Designing a nanobody against an HPt domain-containing protein

The target is an HPt domain-containing protein from a Marinilabiliales bacterium.

Target sequence: MKLINDQSFNESFSYFDKEIVVEIIDIFLNEYEERLSTIKKSIDELDFQNLKFHAHSLKGVVANFSAPKVQDIAKQLENKGTDSINENLHEDFQELDKLVRTMVDEISVLRENYV

Starting nanobody (numbered sequentially, not by an antibody scheme): EVQLVESGGGLVQPGGSLRLSCAASGFTLIFYVDAWFRQAPGKEREGVSGIDSDDGYTYYADSVKGRFTISSDNAKNTVYLQMNSLRPEDTAVYYCARSPFGFSVGSKSQKPEYWGKGTLVTVSS

Folding the sequences together gives this model.
Amino acid sequence: MKLINDQSFNESFSYFDKEIVVEIIDIFLNEYEERLSTIKKSIDELDFQNLKFHAHSLKGVVANFSAPKVQDIAKQLENKGTDSINENLHEDFQELDKLVRTMVDEISVLRENYV
Amino acid sequence: EVQLVESGGGLVQPGGSLRLSCAASGFTLIFYVDAWFRQAPGKEREGVSGIDSDDGYTYYADSVKGRFTISSDNAKNTVYLQMNSLRPEDTAVYYCARSPFGFSVGSKSQKPEYWGKGTLVTVSS
């Protein structure tokens, strides 16, 4: 399934130098596993404040990559952190992990348009 | 064309106040963090404060907490830094920046997403 809307992705970065876009992509490619691990740890510990903060941060980054399904699941986790809801957190995380890794594959391909 | 234009710098005595402004234009980002950085003579550029575009979450470097306040006016696409109780060590060129990731305080690899030209703040007797 295609997660990233290529046109929206290109519009979000339309005023950036291509080398800056590559740097932005590479920072995320180097950080996404730690981001996922931190969210999982927040869920395992029922640390709702950190769950909210880290899900919010990921949601923001993903919005710029134009992947609305990834954005939606990150928003769900952010909302559960905000409201301290302990329901289906691990199921939501498994969906997030799967979708983020799929998005990472798509971003790796899109990166070649900016090299 | 993407632009960030800082204003409000100047010469002020210790204990004084200044308010910096940063006007942004030409950006198409959905989510961003606006941030202030500063660079003193002979030092590396360091993060001062940031504010995110979504819920207004703010961040401050420890050295400025309680003295500086960041705020934004999204209708004017402008971010502000209110600097109170200024000290000589606050002397620096202050830059605003807009980032799709968020404010990274203390990072030595602070590559420009986009930066303004800077505004000089001098705190001196």

Every structure and outcome here is a computed prediction, not a laboratory measurement.

1. What do Asp52→Ser and Pro100→Gly do together? In the starting nanobody, Asp52 in CDR2 hydrogen-bonds to target His56, while Pro100 in CDR3 rests on target Ile24 and makes a backbone hydrogen bond to target Asn64. Prediction: The mutant underperforms in silico and has no reliable pose. Serine may fall short of the histidine, or glycine may loosen the loop; the pair cannot separate these effects. The start remains the working design.

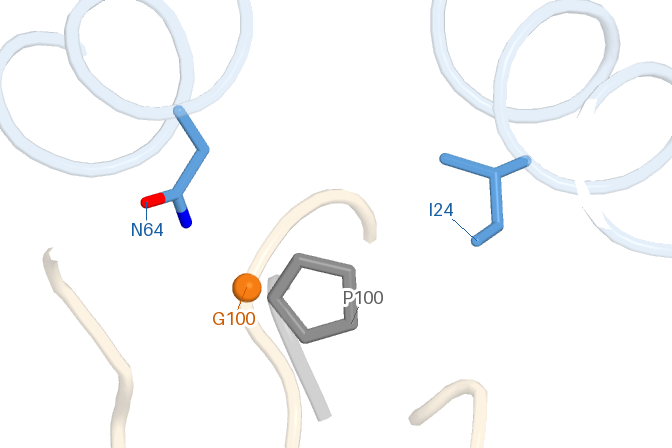
Pro100→Gly near target Ile24 and Asn64, with the old side chain in gray, the new one in orange and target residues in blue. Here and below, any dashes link polar atoms that lie close in one sampled model; the discussion ignores those that don't recur across predictions.

2. How does Phe31→Trp fare? This CDR1 phenylalanine lies against target Gly60, its backbone hydrogen-bonded to target Asn64. Prediction: Predicted affinity rises sharply, and the mutant becomes the working design. Trp31 keeps both contacts and reaches target Ser57, while the binder's Leu29 gains contact with target Asn64. Glycine leaves an exposed patch on the target helix, which the broader indole ring probably covers better.

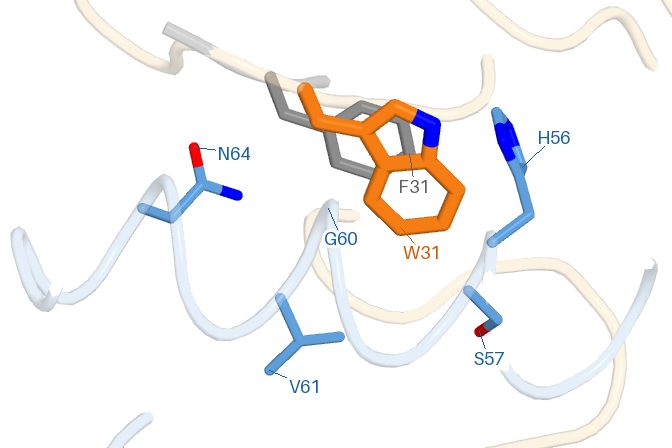
Phe31→Trp with target His56, Ser57, Gly60, Val61 and Asn64.

3. What about Leu29→Lys with Val105→Leu? Leu29 in CDR1 touches target Phe16 and Asn64, and Val105 in CDR3 sits against target Glu31 and Arg35. Prediction: The pair is predicted to be severely damaging and is dropped. The pose shifts, Lys29 lies against target Tyr15 instead, and Leu105 finds no lasting partner. A charge may suit the aromatic patch poorly, or leucine may not fit where valine did.

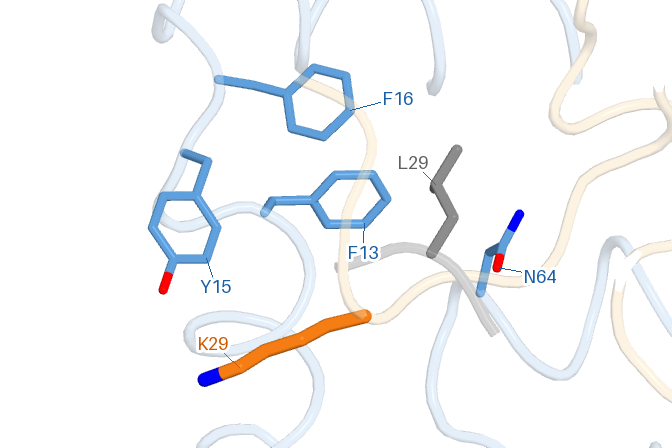
Leu29→Lys with target Phe13, Tyr15, Phe16 and Asn64.

4. Does Gly106→Ser change anything? This CDR3 glycine only grazes target Glu31. Prediction: The edit is predicted to be tolerated, with no real gain, so the working design stands. Ser106 has no steady contact with the target, suggesting that a small side chain fits here but adds little.

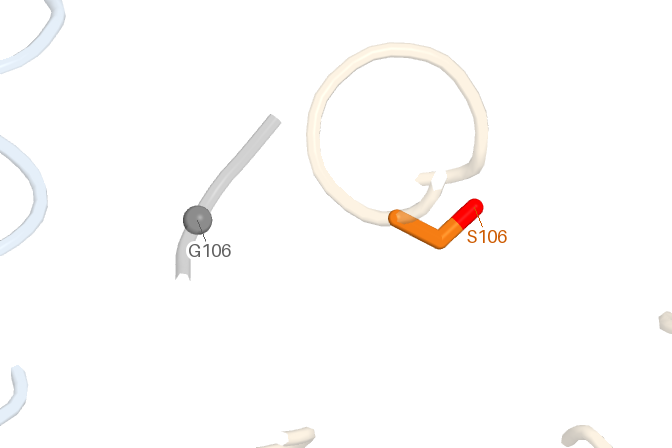
Gly106→Ser, with the old binder laid onto the new pose and no target residue near enough to draw.

5. And Gly26→Glu? Gly26 in CDR1 just brushes target Tyr15. Prediction: Predicted affinity holds level, and the edit is not kept. Glu26 does not engage the target, while its neighbors gain some contacts and lose others. At the rim of the interface, the charge can probably stay in water.

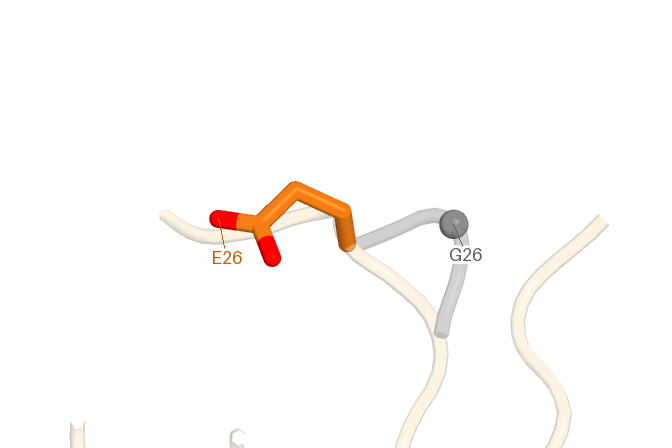
Gly26→Glu, with the old binder laid onto the new pose and no target residue near enough to draw.

6. What follows from Ser104→Tyr and Ser109→Arg? Neither CDR3 serine touches the target consistently. Prediction: The mutant outperforms the working design in silico and replaces it. Neither new side chain makes steady contact, though the binder's Val105 now meets target Glu34 and its Glu113 meets target Ile27. An indirect effect on loop shape is plausible, but neither edit can be credited alone.

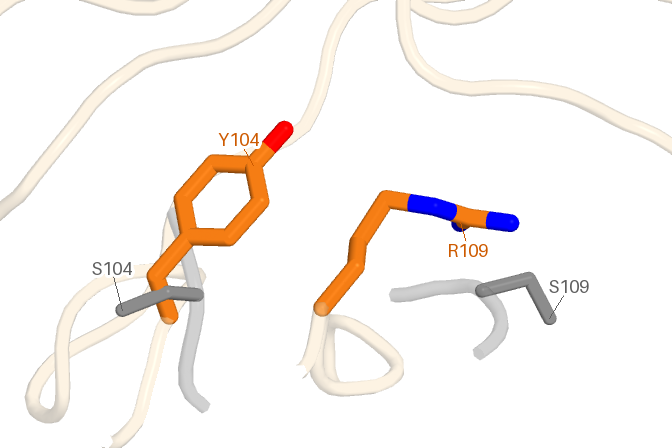
Ser104→Tyr and Ser109→Arg, with no target residue near enough to draw.

7. What does Asp52→Val do? The binder's Asp52 both leans on target His56 and hydrogen-bonds to it. Prediction: Predicted affinity falls steeply, no dependable pose emerges, and Asp52 stays. Valine's side chain cannot hydrogen-bond, so this single edit suggests that the histidine needs a polar partner here.

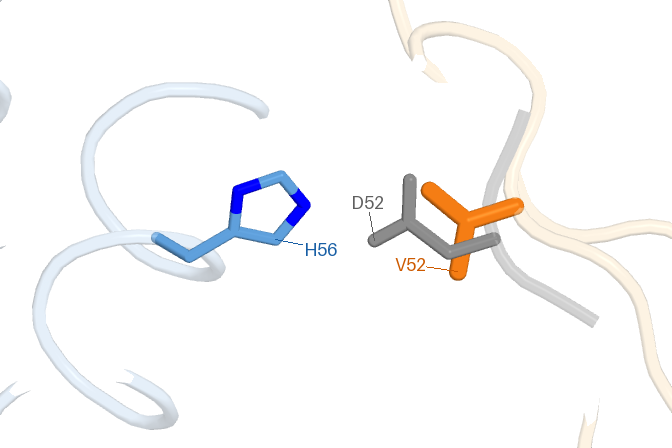
Asp52→Val beside target His56.

8. How do Trp31→Arg and Asp52→Ile fare together? In the working design, Trp31 covers target Ser57, Gly60 and Val61 and bonds to target Asn64 through its backbone, while Asp52 pairs with target His56. Prediction: The mutant underperforms badly in silico, without a credible pose, and is set aside. Isoleucine probably shares valine's problem, and a flexible, charged arginine is unlike a broad ring, but their separate costs are unknown.

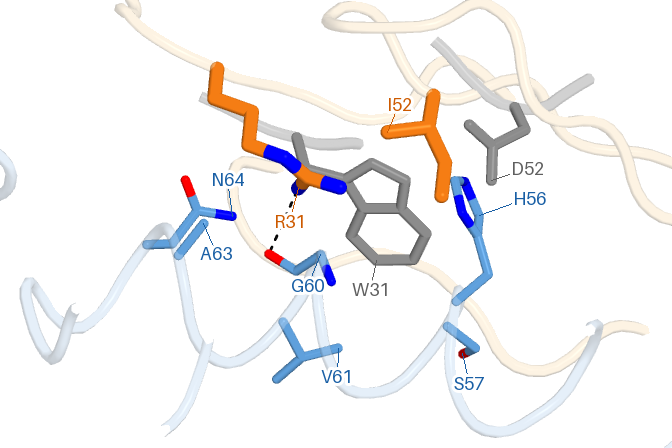
Trp31→Arg and Asp52→Ile with target His56, Ser57, Gly60, Val61, Ala63 and Asn64.

9. What happens with Asp55→Thr? This CDR2 aspartate touches target His56 and sits near the like-charged target Glu78. Prediction: The edit is expected to reduce affinity greatly and is discarded. No trustworthy pose remains, even though threonine removes a possible repulsion. The contacts do not explain this; perhaps the loop needs an acidic residue or accommodates a branched one poorly.

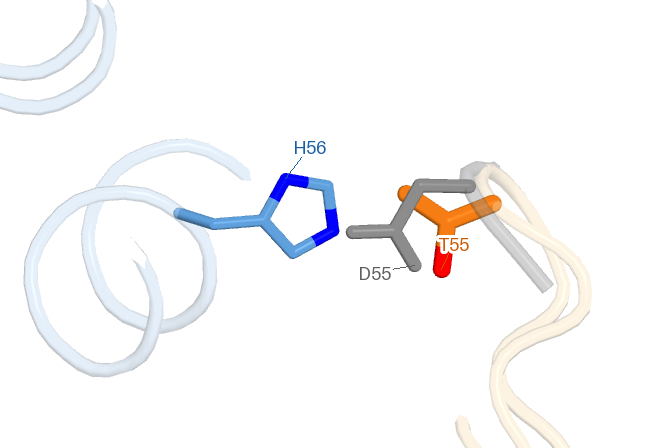
Asp55→Thr beside target His56.

10. What about Gly106→Leu? In the working design, Gly106 lightly brushes target Glu34, Thr38 and His54. Prediction: Predicted affinity falls, so glycine stays. Leu106 finds no stable partner, and the binder's Val105 loses target Glu31 and Glu34, although other CDR3 residues gain contacts. Since serine is tolerated, leucine's bulk may be what disturbs the loop.

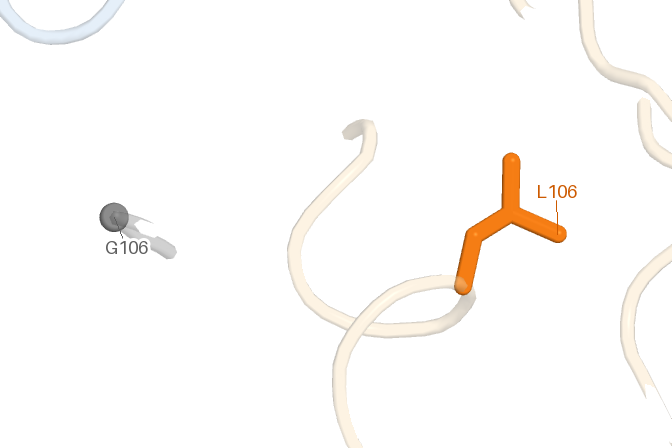
Gly106→Leu, with the old binder laid onto the new pose and no target residue near enough to draw.

11. What comes of Gly26→Ala with Asp52→Glu? The binder's Gly26 skims target Tyr15, and its Asp52 hydrogen-bonds to target His56. Prediction: The pair is predicted to be tolerated but no better, and is not carried forward. Ala26 makes no steady contact, while Glu52 preserves both the bond and the packing with the histidine. That suggests the carboxylate matters more than the exact side-chain length.

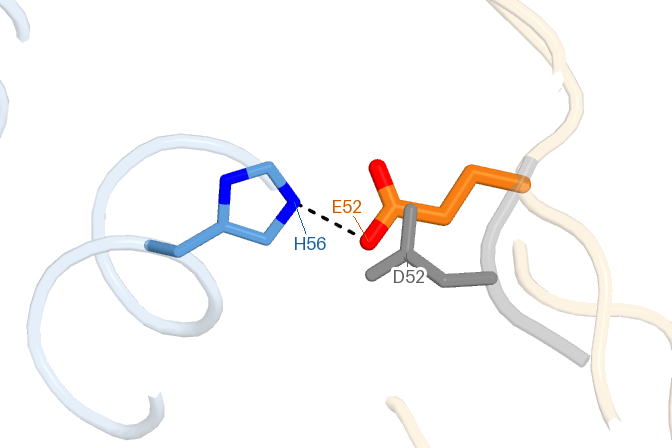
Asp52→Glu beside target His56.

12. How does Pro100→Leu fare? In the working design, this CDR3 proline makes only glancing contact with target Val61 and Asn64. Prediction: The edit is expected to enhance affinity and joins the working design. Leu100 settles against target Ile24, the binder's Phe101 gains target Phe65, and its Leu29 gains target Ser12 and Phe13. A longer nonpolar side chain probably fills this hydrophobic patch better.

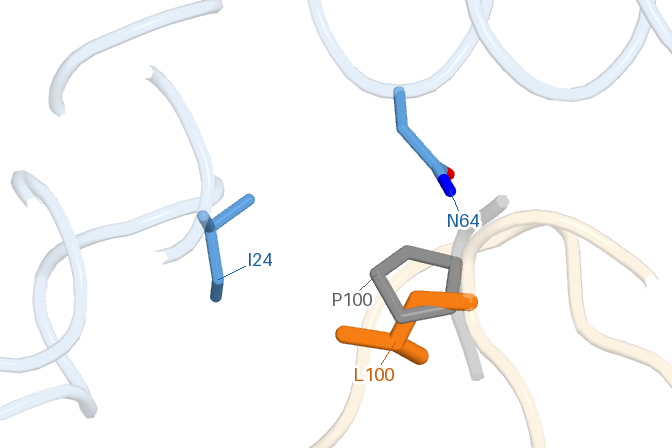
Pro100→Leu with target Ile24 and Asn64.

13. What is the effect of Glu113→Gln? This CDR3 glutamate makes faint contact with target Ile27. Prediction: The mutant underperforms in silico, and Glu113 is retained. Glutamine touches the isoleucine just as lightly, and the binder's distant Asp52 loses its packing on target His56. The local contacts offer no clear explanation.

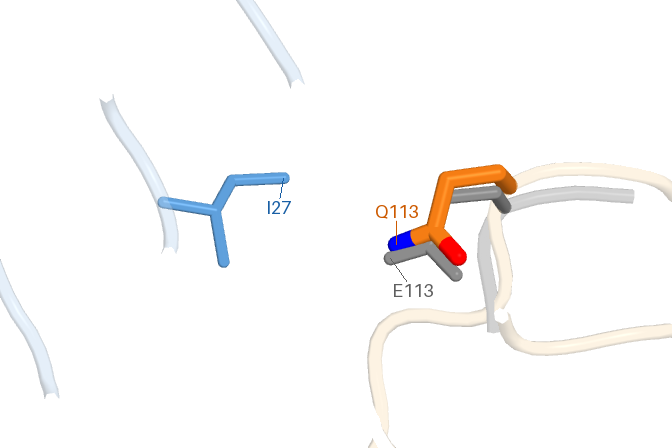
Glu113→Gln beside target Ile27.

14. What do Phe27→Leu and Asp55→Glu do together? Phe27 in CDR1 rests on target Tyr15, while Asp55 lies near the negative charge of target Glu78. Prediction: The pair is predicted to be advantageous, and both edits enter the working design. Leu27 touches target Tyr15 and Phe16, while Glu55 stays acidic but has no steady contact. The binder's Asp54 trades a salt bridge with target Lys59 for a hydrogen bond to target His56, and its Tyr57 meets target Phe53. Better packing, eased repulsion or both could be responsible.

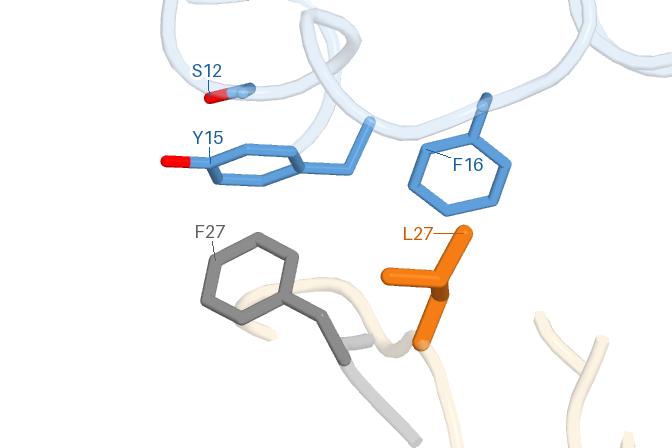
Phe27→Leu with target Ser12, Tyr15 and Phe16.

15. What about Trp31→Phe with Val33→Ile? In CDR1, Trp31 spans target Ser57, Gly60 and Val61, whereas Val33 has no regular contact with the target. Prediction: Predicted affinity falls a long way, and neither edit is kept. Phe31 loses target Ser57, and the binder's Asp54 loses its bond to target His56, although its Glu55 gains salt bridges to target Lys59 and Lys75. The smaller ring is the likely cause, given mutant 2, but Ile33 may contribute.

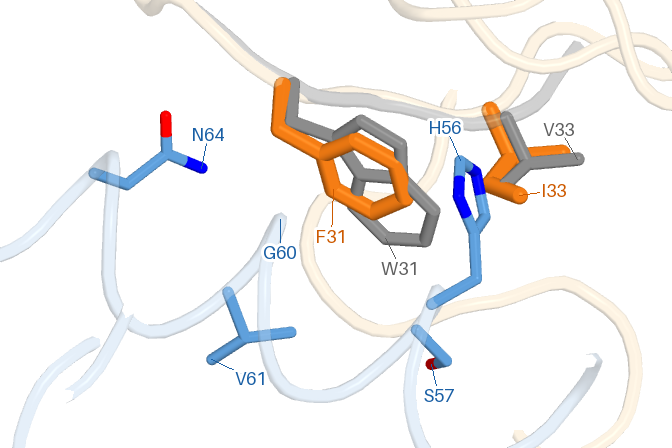
Trp31→Phe and Val33→Ile with target His56, Ser57, Gly60, Val61 and Asn64.

16. How does Leu29→Ser fare? The binder's Leu29 nestles among target Phe13, Phe16 and Asn64. Prediction: The edit is predicted to be damaging, so leucine stays. Ser29 only grazes target Phe16 and Asn64 and no longer reaches Phe13. It is probably too short and polar for this aromatic patch.

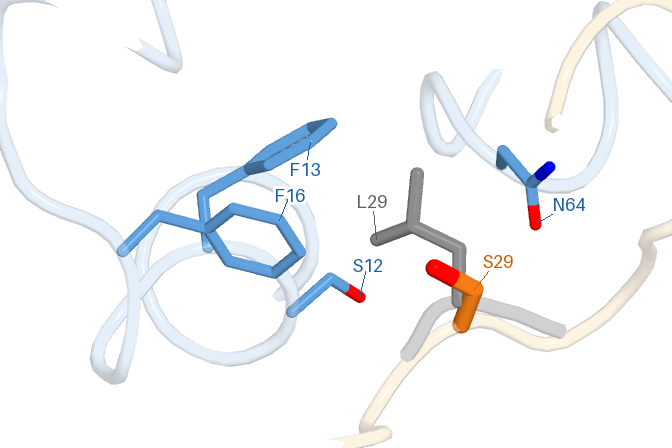
Leu29→Ser with target Ser12, Phe13, Phe16 and Asn64.

17. What does Trp31→Tyr do? The binder's tryptophan lies across target Ser57, Gly60 and Val61, with its backbone bonded to target Asn64. Prediction: The mutant underperforms in silico and is passed over. Tyr31 keeps those contacts except for Ser57, and the binder's Asp54 again loses its hydrogen bond to target His56. A single ring, even with a hydroxyl, seems to cover too little of the helix.

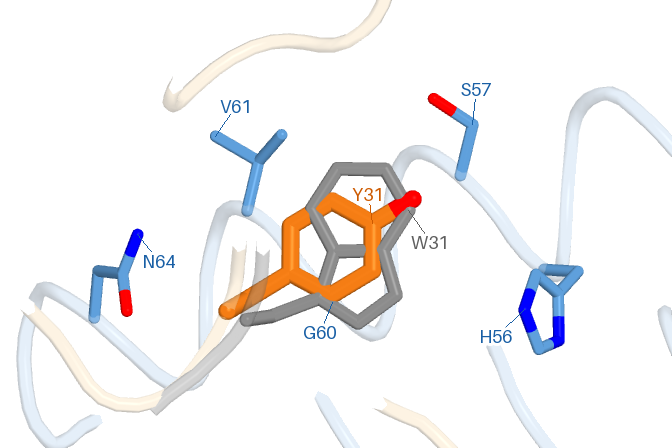
Trp31→Tyr with target His56, Ser57, Gly60, Val61 and Asn64.

18. And Trp31→Leu? The starting point is the same binder indole, resting on target Ser57, Gly60 and Val61. Prediction: The edit is expected to reduce affinity drastically, leaving no convincing pose, and Trp31 stays. Leucine is nonpolar but smaller and not flat, which suggests that hydrophobicity alone is not enough here.

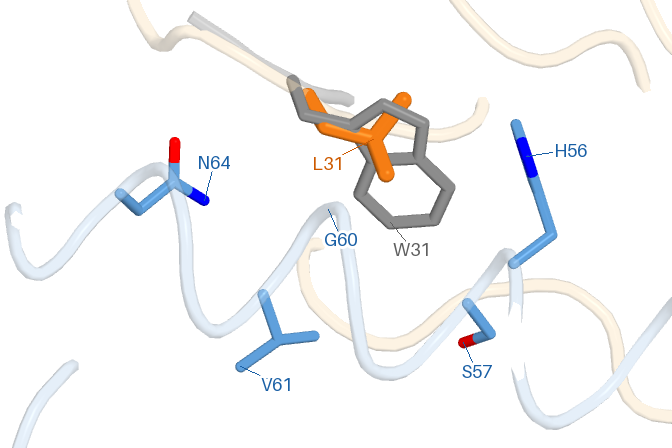
Trp31→Leu with target His56, Ser57, Gly60, Val61 and Asn64.

The best design overall is mutant 14, which carries Phe27→Leu, Phe31→Trp, Asp55→Glu, Pro100→Leu, Ser104→Tyr and Ser109→Arg. It far outperforms the start in silico, and its interface is predicted with confidence.

Final nanobody: EVQLVESGGGLVQPGGSLRLSCAASGLTLIWYVDAWFRQAPGKEREGVSGIDSDEGYTYYADSVKGRFTISSDNAKNTVYLQMNSLRPEDTAVYYCARSLFGFYVGSKRQKPEYWGKGTLVTVSS

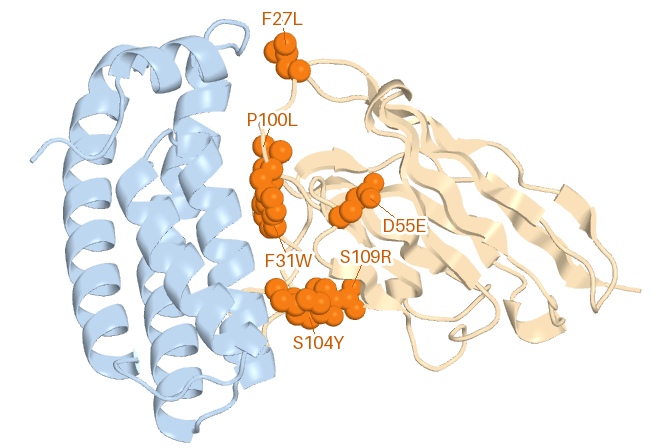
The whole final complex, with the target in pale blue, the binder in pale orange and the side chains that differ from the start as orange spheres.

So what does this target want from a binder? In CDR1, the predictions favor a broad aromatic ring at position 31, with tryptophan the best of those tried, over target Ser57, Gly60 and Val61. The backbones of binder residues 30 and 31 hydrogen-bond to target Asn64, and leucines at 27 and 29 cover the aromatic patch of target Phe13, Tyr15 and Phe16.

In CDR2, the predictions favor a carboxylate at position 52 facing target His56, supported by the binder's Asp54 and Tyr57, and an acidic residue at 55. In CDR3, they favor leucine at 100 against target Ile24. The binder's Phe101 lies among target Ile24, Ile27, Phe28, Val61 and Phe65, and its Val105 meets target Glu31, Glu34 and Arg35, though neither is tested alone. Tyr104 and Arg109 are favored as a pair, without steady contacts of their own.

The predictions argue against smaller side chains at binder position 31, nonpolar ones at 52, serine at 29, threonine at 55, bulk at 106 and glutamine at 113. Position 26, at the rim, appears free to vary.